Mutating a minibinder against a deoR-type protein

The target was an HTH deoR-type domain-containing protein from the Parcubacteria group.

Target sequence: MGGKELVELTNKVYKQTLLFPKKEPLRYKIRETADEILKNVVEWESLNKKDLLFEIEKNLQIIKAFFNVVKWQNWVSYFDILRIELEYDKVRDYYKEQAIEKKPAFAKATAGRKKKVVKKPLNLRKKKILDILKQREKVQVGDIKEIMGRVSKRTIRRDFDDLLKQNLVERLGQSNSTYYVLTNTRTEV

Starting binder sequence: MSERERRRREQEEEIEELGRRFNRLKRELEKLLKNMSPEERREYLSLLEEMKEEVIELIIEFFRRRQ

Backbone model:
């Protein structure tokens, strides 16, 4: 879970809190806490300060406590809040793993030594694209842009290129119209 | 105060509050992004701009539907 994906999550928080009562303090406290988490994560990515892991965990605990209150207020869909909470749980799990790896038991002297070359092939964005394709038989880049909103068309094209390389989607179309479909099995060859 | 005037005023207040919050967030993130590559910095700023646009659009749509 990187900082760019956390921008998307922060946006979901902004959108959901718009549905809260205007005089409700949680409307603003949740937005503020989400902003702090994003800043902590971006700072961790840029400066790699080890004490930021503690701040990230602290703020994740705070926002989770707020979501536990919000879920029962009937201001917004319980399931929409639960989905956002689960996304923050994934962030918490990721940064807990980072903190454990940097505990004294594995010696801080090894930090940063490894060649972190591996990029996971299926990030959340690519999984969302595949989910959209499961519901829609075929899509264009513009369709994905409209549905996902936050992602530039350039990024979406790169995601499709990665999915093509992994044989998870196929490119269809002639002339100027390019569509993508799931590599279900045998499309007609 | 008419209902229409109250809704319009509420919309303006929400846009102003989110605008102030967004500008503060952007300024703070820009300080942190100086330590990143220009490409990563541009990607973050592009995402933040898209976020601002979507939230403003949603506010306008939300108040239009609640008339």
């Amino acid at each position: 879970m990187g900082g760019k994906e956390l921008v998307e999550l922060t946006n979901k928080v902004y959108k959901q809190t718009l549905l809260f009562p205007k005089k409700e303090p949680l409307r603003y406290k949740i937005r503020e806490t989400a902003d702090e988490i994003l800043k902590n994560v971006v700072e961790w990515e840029s400066l790699n300060k080890k004490d930021l892991l503690f701040e990230i965990e602290k703020n994740l605990q705070i926002i989770k406590a707020f979501f536990n209150v919000v879920k029962w207020q009937n201001w917004v869909s319980y399931f929409d809040i639960l989905r956002i909470e689960l996304e923050y749980d994934k962030v918490r799990d990721y940064y807990k793993e980072q903190a454990i790896e940097k505990k004294p038991a594995f010696a801080k002297a090894t930090a940063g030594r490894k060649k972190k070359v591996v990029k996971k092939p299926l990030n959340l964005r690519k999984k969302k694209i595949l989910d959209i394709l499961k519901q829609r038989e075929k899509v264009q880049v513009g369709d994905i842009k409209e549905i996902m909103g936050r992602v530039s068309k350039r990024t979406i094209r790169r995601d499709f290129d990665d999915l093509l390389k992994q044989n998870l989607v196929e490119r269809l179309g002639q002339s100027n119209s390019t569509y993508y479909v799931l590599t279900n099995t045998r499309t007609e060859v | 105060m008419s209902e229409r005037e109250r809704r319009r005023r509420e919309q303006e207040e929400e846009i102003e509050e989110l605008g102030r919050r967004f500008n503060r967030l952007k300024r703070e993130l820009e300080k942190l992004l100086k330590n990143m590559s220009p490409e990563e910095r541009r990607e973050y700023l592009s995402l933040l701009e898209e976020m601002k646009e979507e939230v403003i659009e949603l506010i306008i749509e939300f108040f239009r539907r609640r008339q």

All structures and binding effects described here were predicted from computer models, and none was measured.

The first mutant, L18H+L33V, probably left the binder holding the target about as tightly as the starting design, according to the prediction. Binder His18 rested against target Tyr14 as the leucine had, and binder position 33 only grazed target Val42 with either side chain. A histidine ring could apparently stand in for leucine beside the tyrosine. Neither mutation was kept.

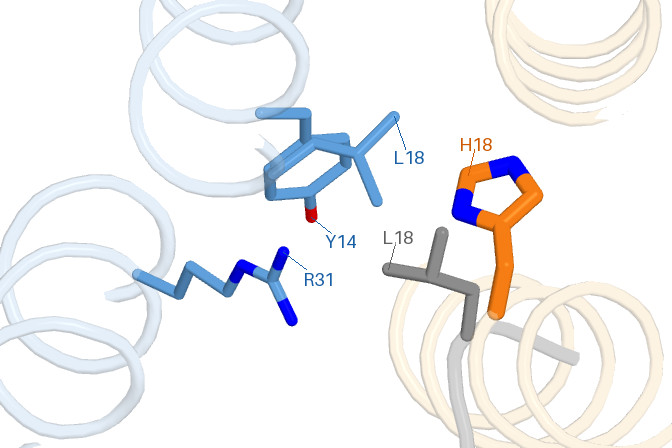
L18H beside target Tyr14, Leu18 and Arg31, with the old side chain in gray, the new one in orange and target residues in blue. Throughout, dashed lines are the polar contacts of just the one model drawn; the text goes by what most predictions agree on, which may be fewer bonds.

The complex between the target and the E14N+L33A mutant was predicted to be far weaker than the starting one. Binder Glu14 had formed a salt bridge with target Arg27, and binder Leu33 had brushed target Val42. The mutant could not be placed reliably, so neither shortened side chain could be singled out as the cause. The starting design stayed.

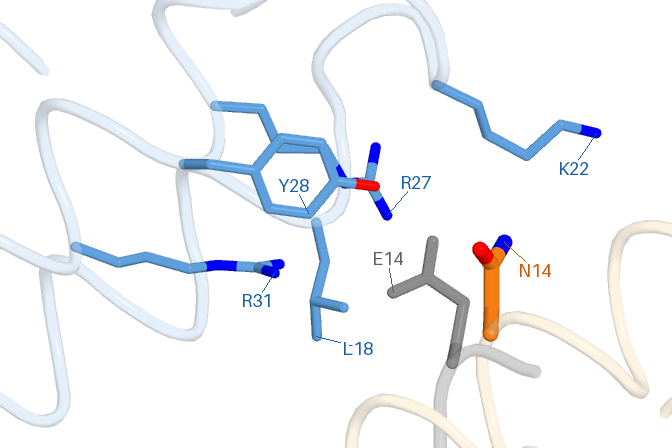
E14N laid onto the earlier design's pose, near target Lys22, Arg27 and Arg31.

The Q11M+E54D mutant, modelled with the target, seemed a stronger binder and became the best design so far. Binder position 11 made no lasting target contact before or after. Binder Asp54 kept the glutamate's hydrogen bond to target Asn11 and salt bridge to target Lys15, and also lay against that lysine. The shorter acid may have fitted more snugly, but the mutations were not tested separately, and some packing was lost elsewhere.

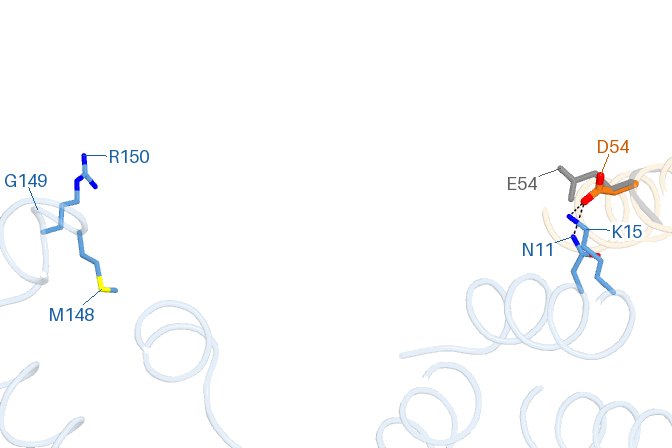
E54D with target Asn11 and Lys15.

The L18E+M36H mutant was expected to keep roughly the affinity of the best design so far, and was set aside. Binder position 18 traded packing against target Tyr14 for a salt bridge to target Arg31, while binder Glu17 lost its own bridge to that arginine. In the binder's loop, His36 touched target Val42 and hydrogen-bonded to Glu45, where methionine had lain against target Glu45 and Ser46. Gains and losses may have cancelled.

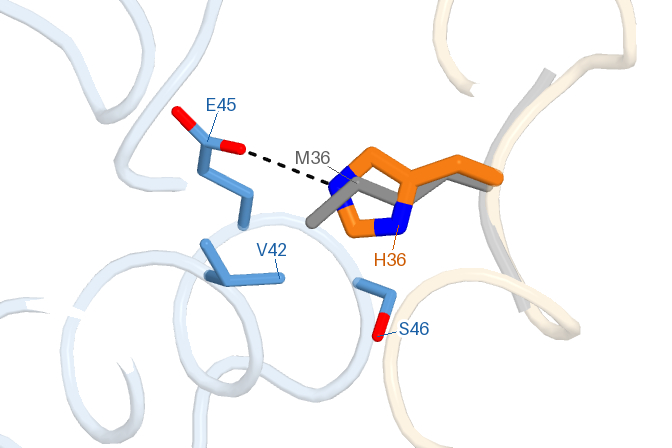
M36H near target Val42, Glu45 and Ser46, with the old binder laid onto the new pose.

Once L32V was made, the binder was predicted to grip the target about as tightly as the best design so far. Valine reached target Val42 and Glu43 just as leucine had, suggesting that a smaller hydrophobic side chain was enough here. The mutation was not adopted at this step.

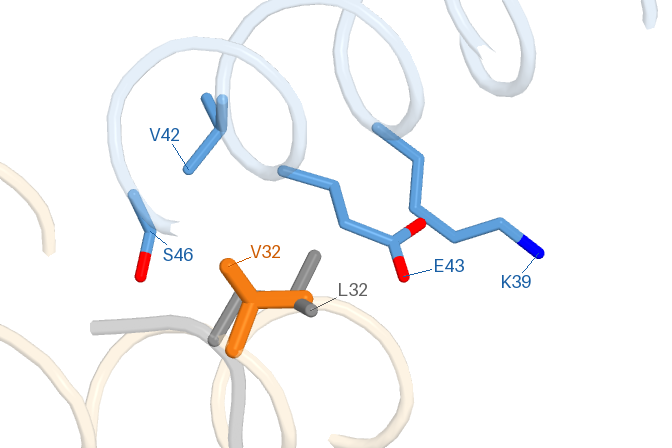
L32V among target Lys39, Val42, Glu43 and Ser46.

With F22S+M36H, the binder likely ranked alongside the best design so far in predicted binding. Serine at binder position 22 gave up most of the phenylalanine's contact with target Tyr14. Binder His36 lay against target Val42, Glu45 and Ser46 and again hydrogen-bonded to Glu45. Either both changes mattered little or they offset each other, and the pair was dropped.

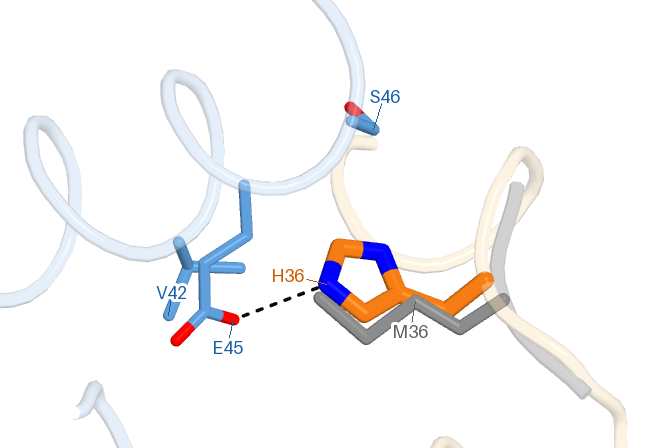
M36H with target Val42, Glu45 and Ser46.

Judging by the models, E14W+L58Y probably left the binder holding the target far less tightly than the best design so far. Binder Glu14 had been bridging to target Lys22, Arg27 and Arg31, while binder Leu58 rested on target Lys15 and Leu18. Large aromatic rings may have been hard to accommodate at one or both sites, but no dependable binding arrangement emerged to show this. Both mutations were discarded.

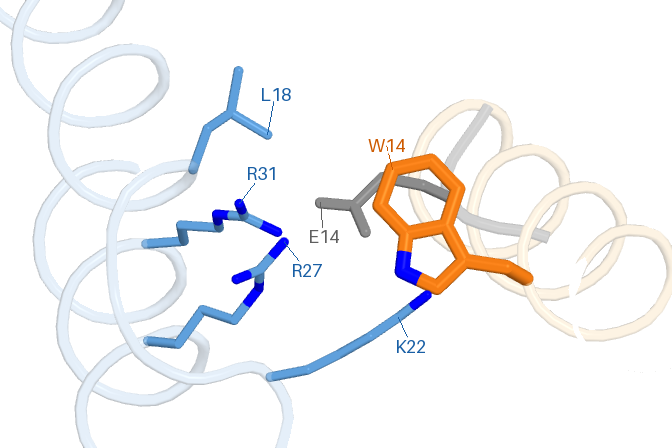
E14W laid onto the earlier design's pose, near target Leu18, Lys22, Arg27 and Arg31.

The complex of the target with the R21M+N35S mutant was computed to be far weaker than that of the best design so far. Binder Arg21 had lain against target Tyr14 and Arg31 and paired with Asp35, whereas binder Asn35 only skimmed target Ser46 and Leu47. That made position 21 the likelier cause, although the mutant's placement was too uncertain to confirm it. Neither change was kept.

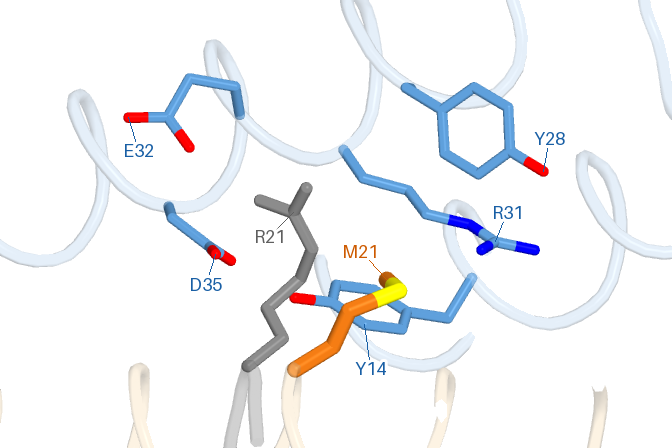
R21M laid onto the earlier design's pose, near target Tyr14, Arg31 and Asp35.

The R21W mutant, modelled in complex with the target, appeared to bind more strongly and became the best design so far. Tryptophan gave up the salt bridge to target Asp35, kept the contacts with target Tyr14 and Arg31, and added Tyr28 and Glu32. Nearby, binder Glu17 gained a salt bridge to target Lys22, plus a hydrogen bond and packing with target Tyr28. The broad indole ring, together with these neighboring gains, seems to have more than repaid the lost charge pair.

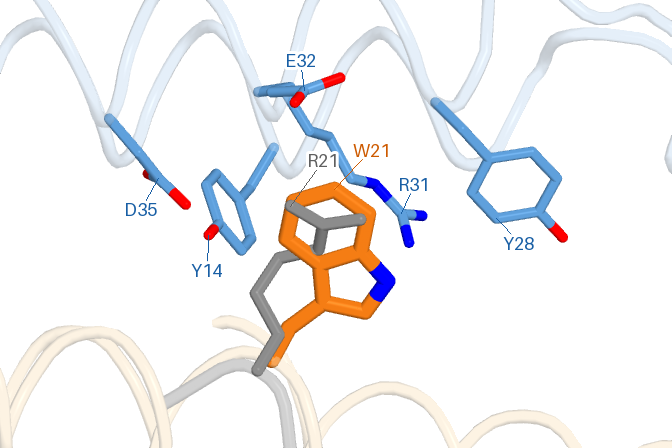
R21W among target Tyr14, Tyr28, Arg31, Glu32 and Asp35.

The L32V+M36H+L58E+F62I mutant was expected to gain affinity, and all four mutations entered the best design so far. Binder Val32 kept the leucine's contacts. Binder His36 retained contact with target Glu45 and Ser46, and now also touched Val42 and hydrogen-bonded to its backbone. Binder Glu58 still lay against target Lys15 and Leu18, and binder Ile62 against target Leu18 and Leu19. The new hydrogen bond, or an acid placed near a lysine, may have helped. No single mutation could take the credit, and earlier mutants carrying L32V or M36H had shown no gain.

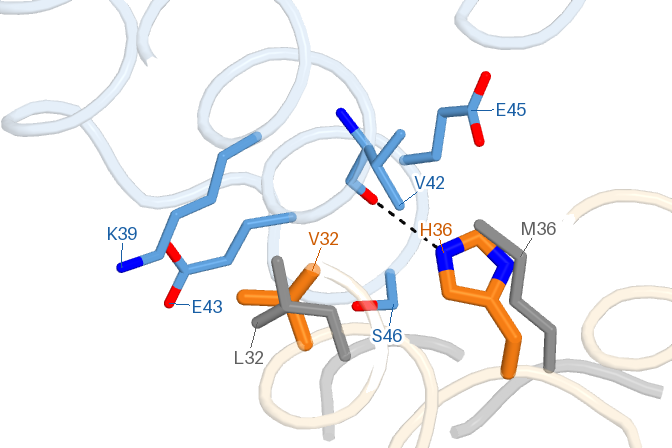
L32V and M36H with target Lys39, Val42, Glu43, Glu45 and Ser46.

Once N35P was made, the binder's predicted grip was about that of the best design so far. Proline settled against target Ser46, where asparagine had only brushed target Ser46 and Leu47. Proline often disrupts helices, but this site at the end of the binder's first helix apparently tolerated it. Asparagine was retained.

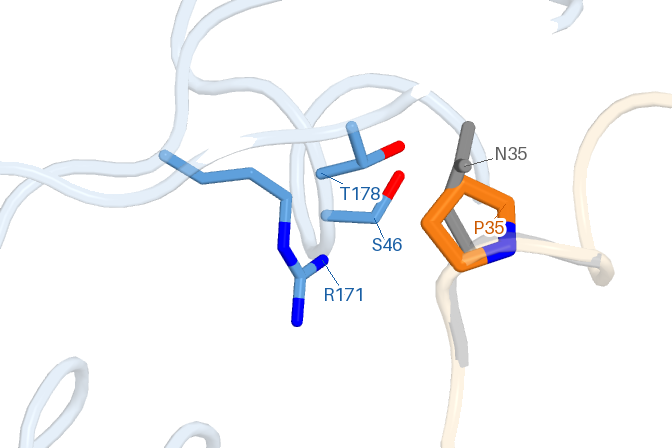
N35P near target Ser46, with the old binder laid onto the new pose.

With E14Q+I59V, the binder likely stood level with the best design so far in computed affinity, and the pair was not kept. Binder Gln14 lost the salt bridges to target Lys22 and Arg27, but binder Glu10 picked up Lys22, perhaps compensating. Binder Val59 touched target Leu18 as isoleucine had. A charge at position 14 was therefore dispensable in this setting, a reason not to blame the earlier losses involving that position on charge alone.

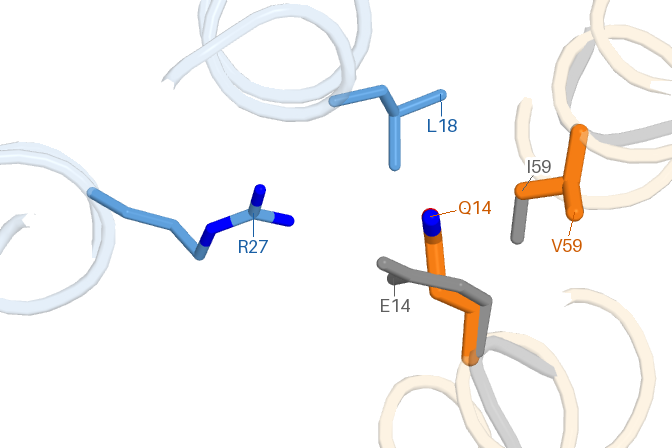
E14Q and I59V near target Leu18 and Arg27, with the old binder laid onto the new pose.

L18E on its own probably left predicted binding about as tight as in the best design so far. Binder Glu18 again exchanged contact with target Tyr14 for a salt bridge to target Arg31. Meanwhile binder Glu17 lost its bridge to that arginine, and binder Glu14 its bridge to target Lys22. The new acid seemed to compete for a partner already in use, and leucine stayed.

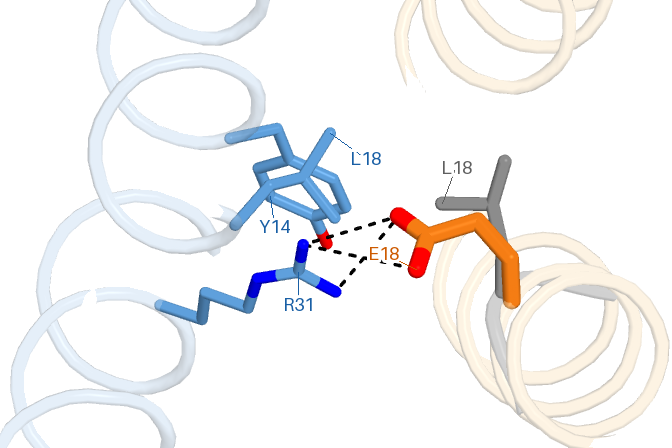
L18E with target Tyr14, Leu18 and Arg31.

The complex between the target and the E17W+L25H+V32Q+L47W mutant was predicted to be far weaker than that of the best design so far. The binder moved to a different surface, with its Trp17 against target Leu86, Asp89, Lys90 and Asp93, and its other new residues by target Trp72, Tyr78, Phe79 and Leu82. Losing binder Glu17's bridges to target Lys22, Arg27 and Arg31 may have undermined the original pose, as may placing polar or bulky groups at three aliphatic contacts. The set was rejected.

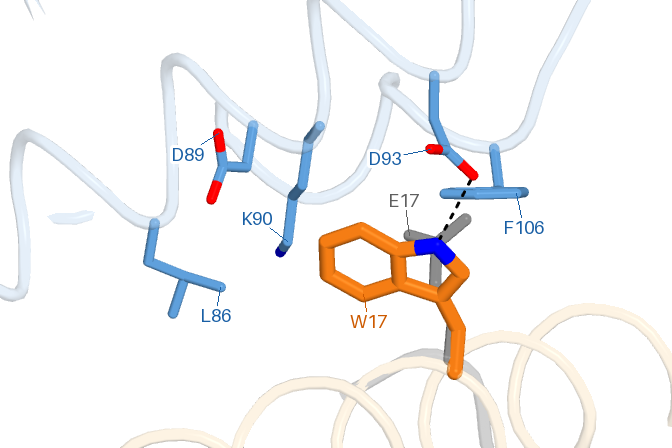
E17W near target Leu86, Asp89, Lys90 and Asp93, with the old binder laid onto the new pose.

The E28V+L29I+Y44K+D54N mutant, modelled with the target, seemed a weaker binder than the best design so far and was dropped. Binder Tyr44 had covered target Gly3, Lys4, Val7 and Val42, with hydrogen bonds to Glu45 and the Lys4 backbone. Lysine there managed only contact with Gly3 and a salt bridge to Glu45. Binder Val28 could not form the old bridge to target Lys39, and binder Ile29 scarcely reached target Leu38, Lys39 and Val42. Binder Asn54 replaced the bridge to target Lys15 with a hydrogen bond. Any of these losses could have contributed.

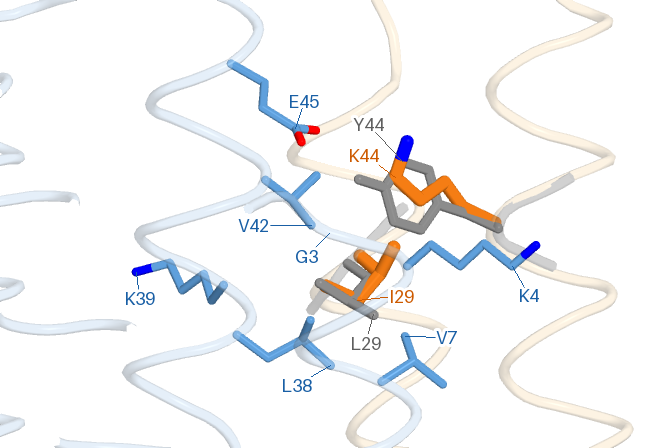
Y44K and L29I with target Gly3, Lys4, Val7, Leu38, Lys39, Val42 and Glu45.

The R7L+L18E mutant was expected to roughly match the affinity of the best design so far, and was not carried forward. Binder position 7 had no consistent target contact as either residue. Binder Glu18 once more left target Tyr14 and took over target Arg31 from binder Glu17, much as when L18E was made alone.

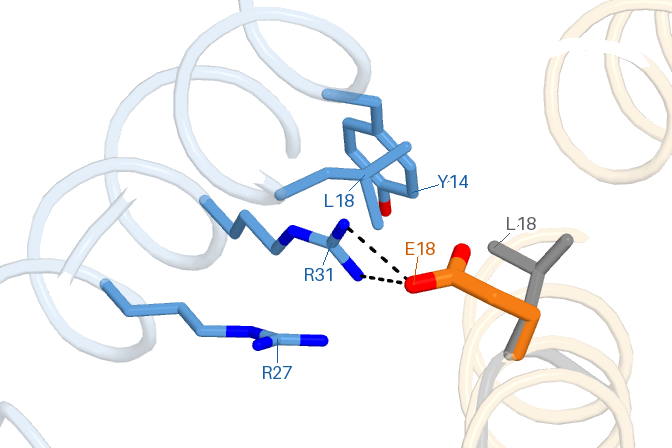
L18E near target Tyr14, Arg27 and Arg31, with the old binder laid onto the new pose.

The best design overall carried Q11M+R21W+L32V+M36H+E54D+L58E+F62I. It was predicted to bind far better than the starting design, through a confidently modelled interface.

Final binder sequence: MSERERRRREMEEEIEELGRWFNRLKRELEKVLKNHSPEERREYLSLLEEMKEDVIEEIIEIFRRRQ

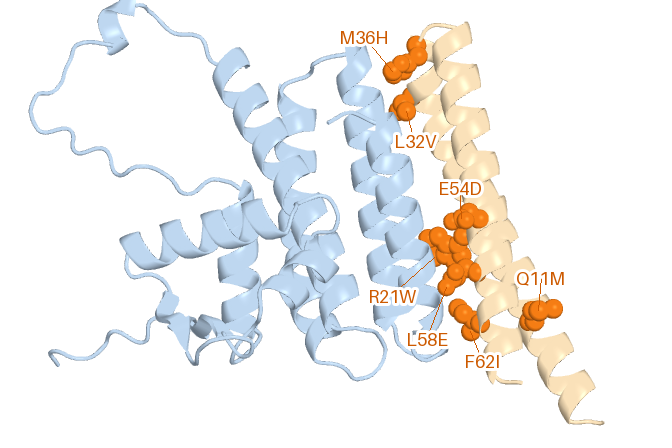
The whole final complex, with the target in pale blue, the binder in pale orange and side chains that differ from the start as orange spheres.

The predictions favored a binder whose two helices combined hydrophobic packing with acids facing the target's lysines and arginines. The clearest preference was for tryptophan at binder position 21, spread across target Tyr14, Tyr28, Arg31 and Glu32, the only gain traced to a single mutation. Binder Leu25, Leu29 and Val32 supplied aliphatic contacts from target Asp35 to Glu43, binder Tyr44 and Met51 covered the stretch from target Gly3 to Tyr14, and binder Ile59 and Ile62 met target Leu18. Acids at binder positions 17, 28 and 54 paired with target Arg31, Lys39 and Lys15, respectively. Binder Asp54, Glu58 and the hydrogen-bonding His36 were favored only as parts of combinations.

Binder positions 18 and 35 tolerated single changes without predicted benefit. The predictions disfavored combinations that put large aromatics at binder positions 14 and 58 or 17 and 47, shortened both 14 and 33, paired methionine at 21 with serine at 35, or removed Tyr44's ring along with the acids at 28 and 54. These cautions apply to the combinations, since their members were never tested alone.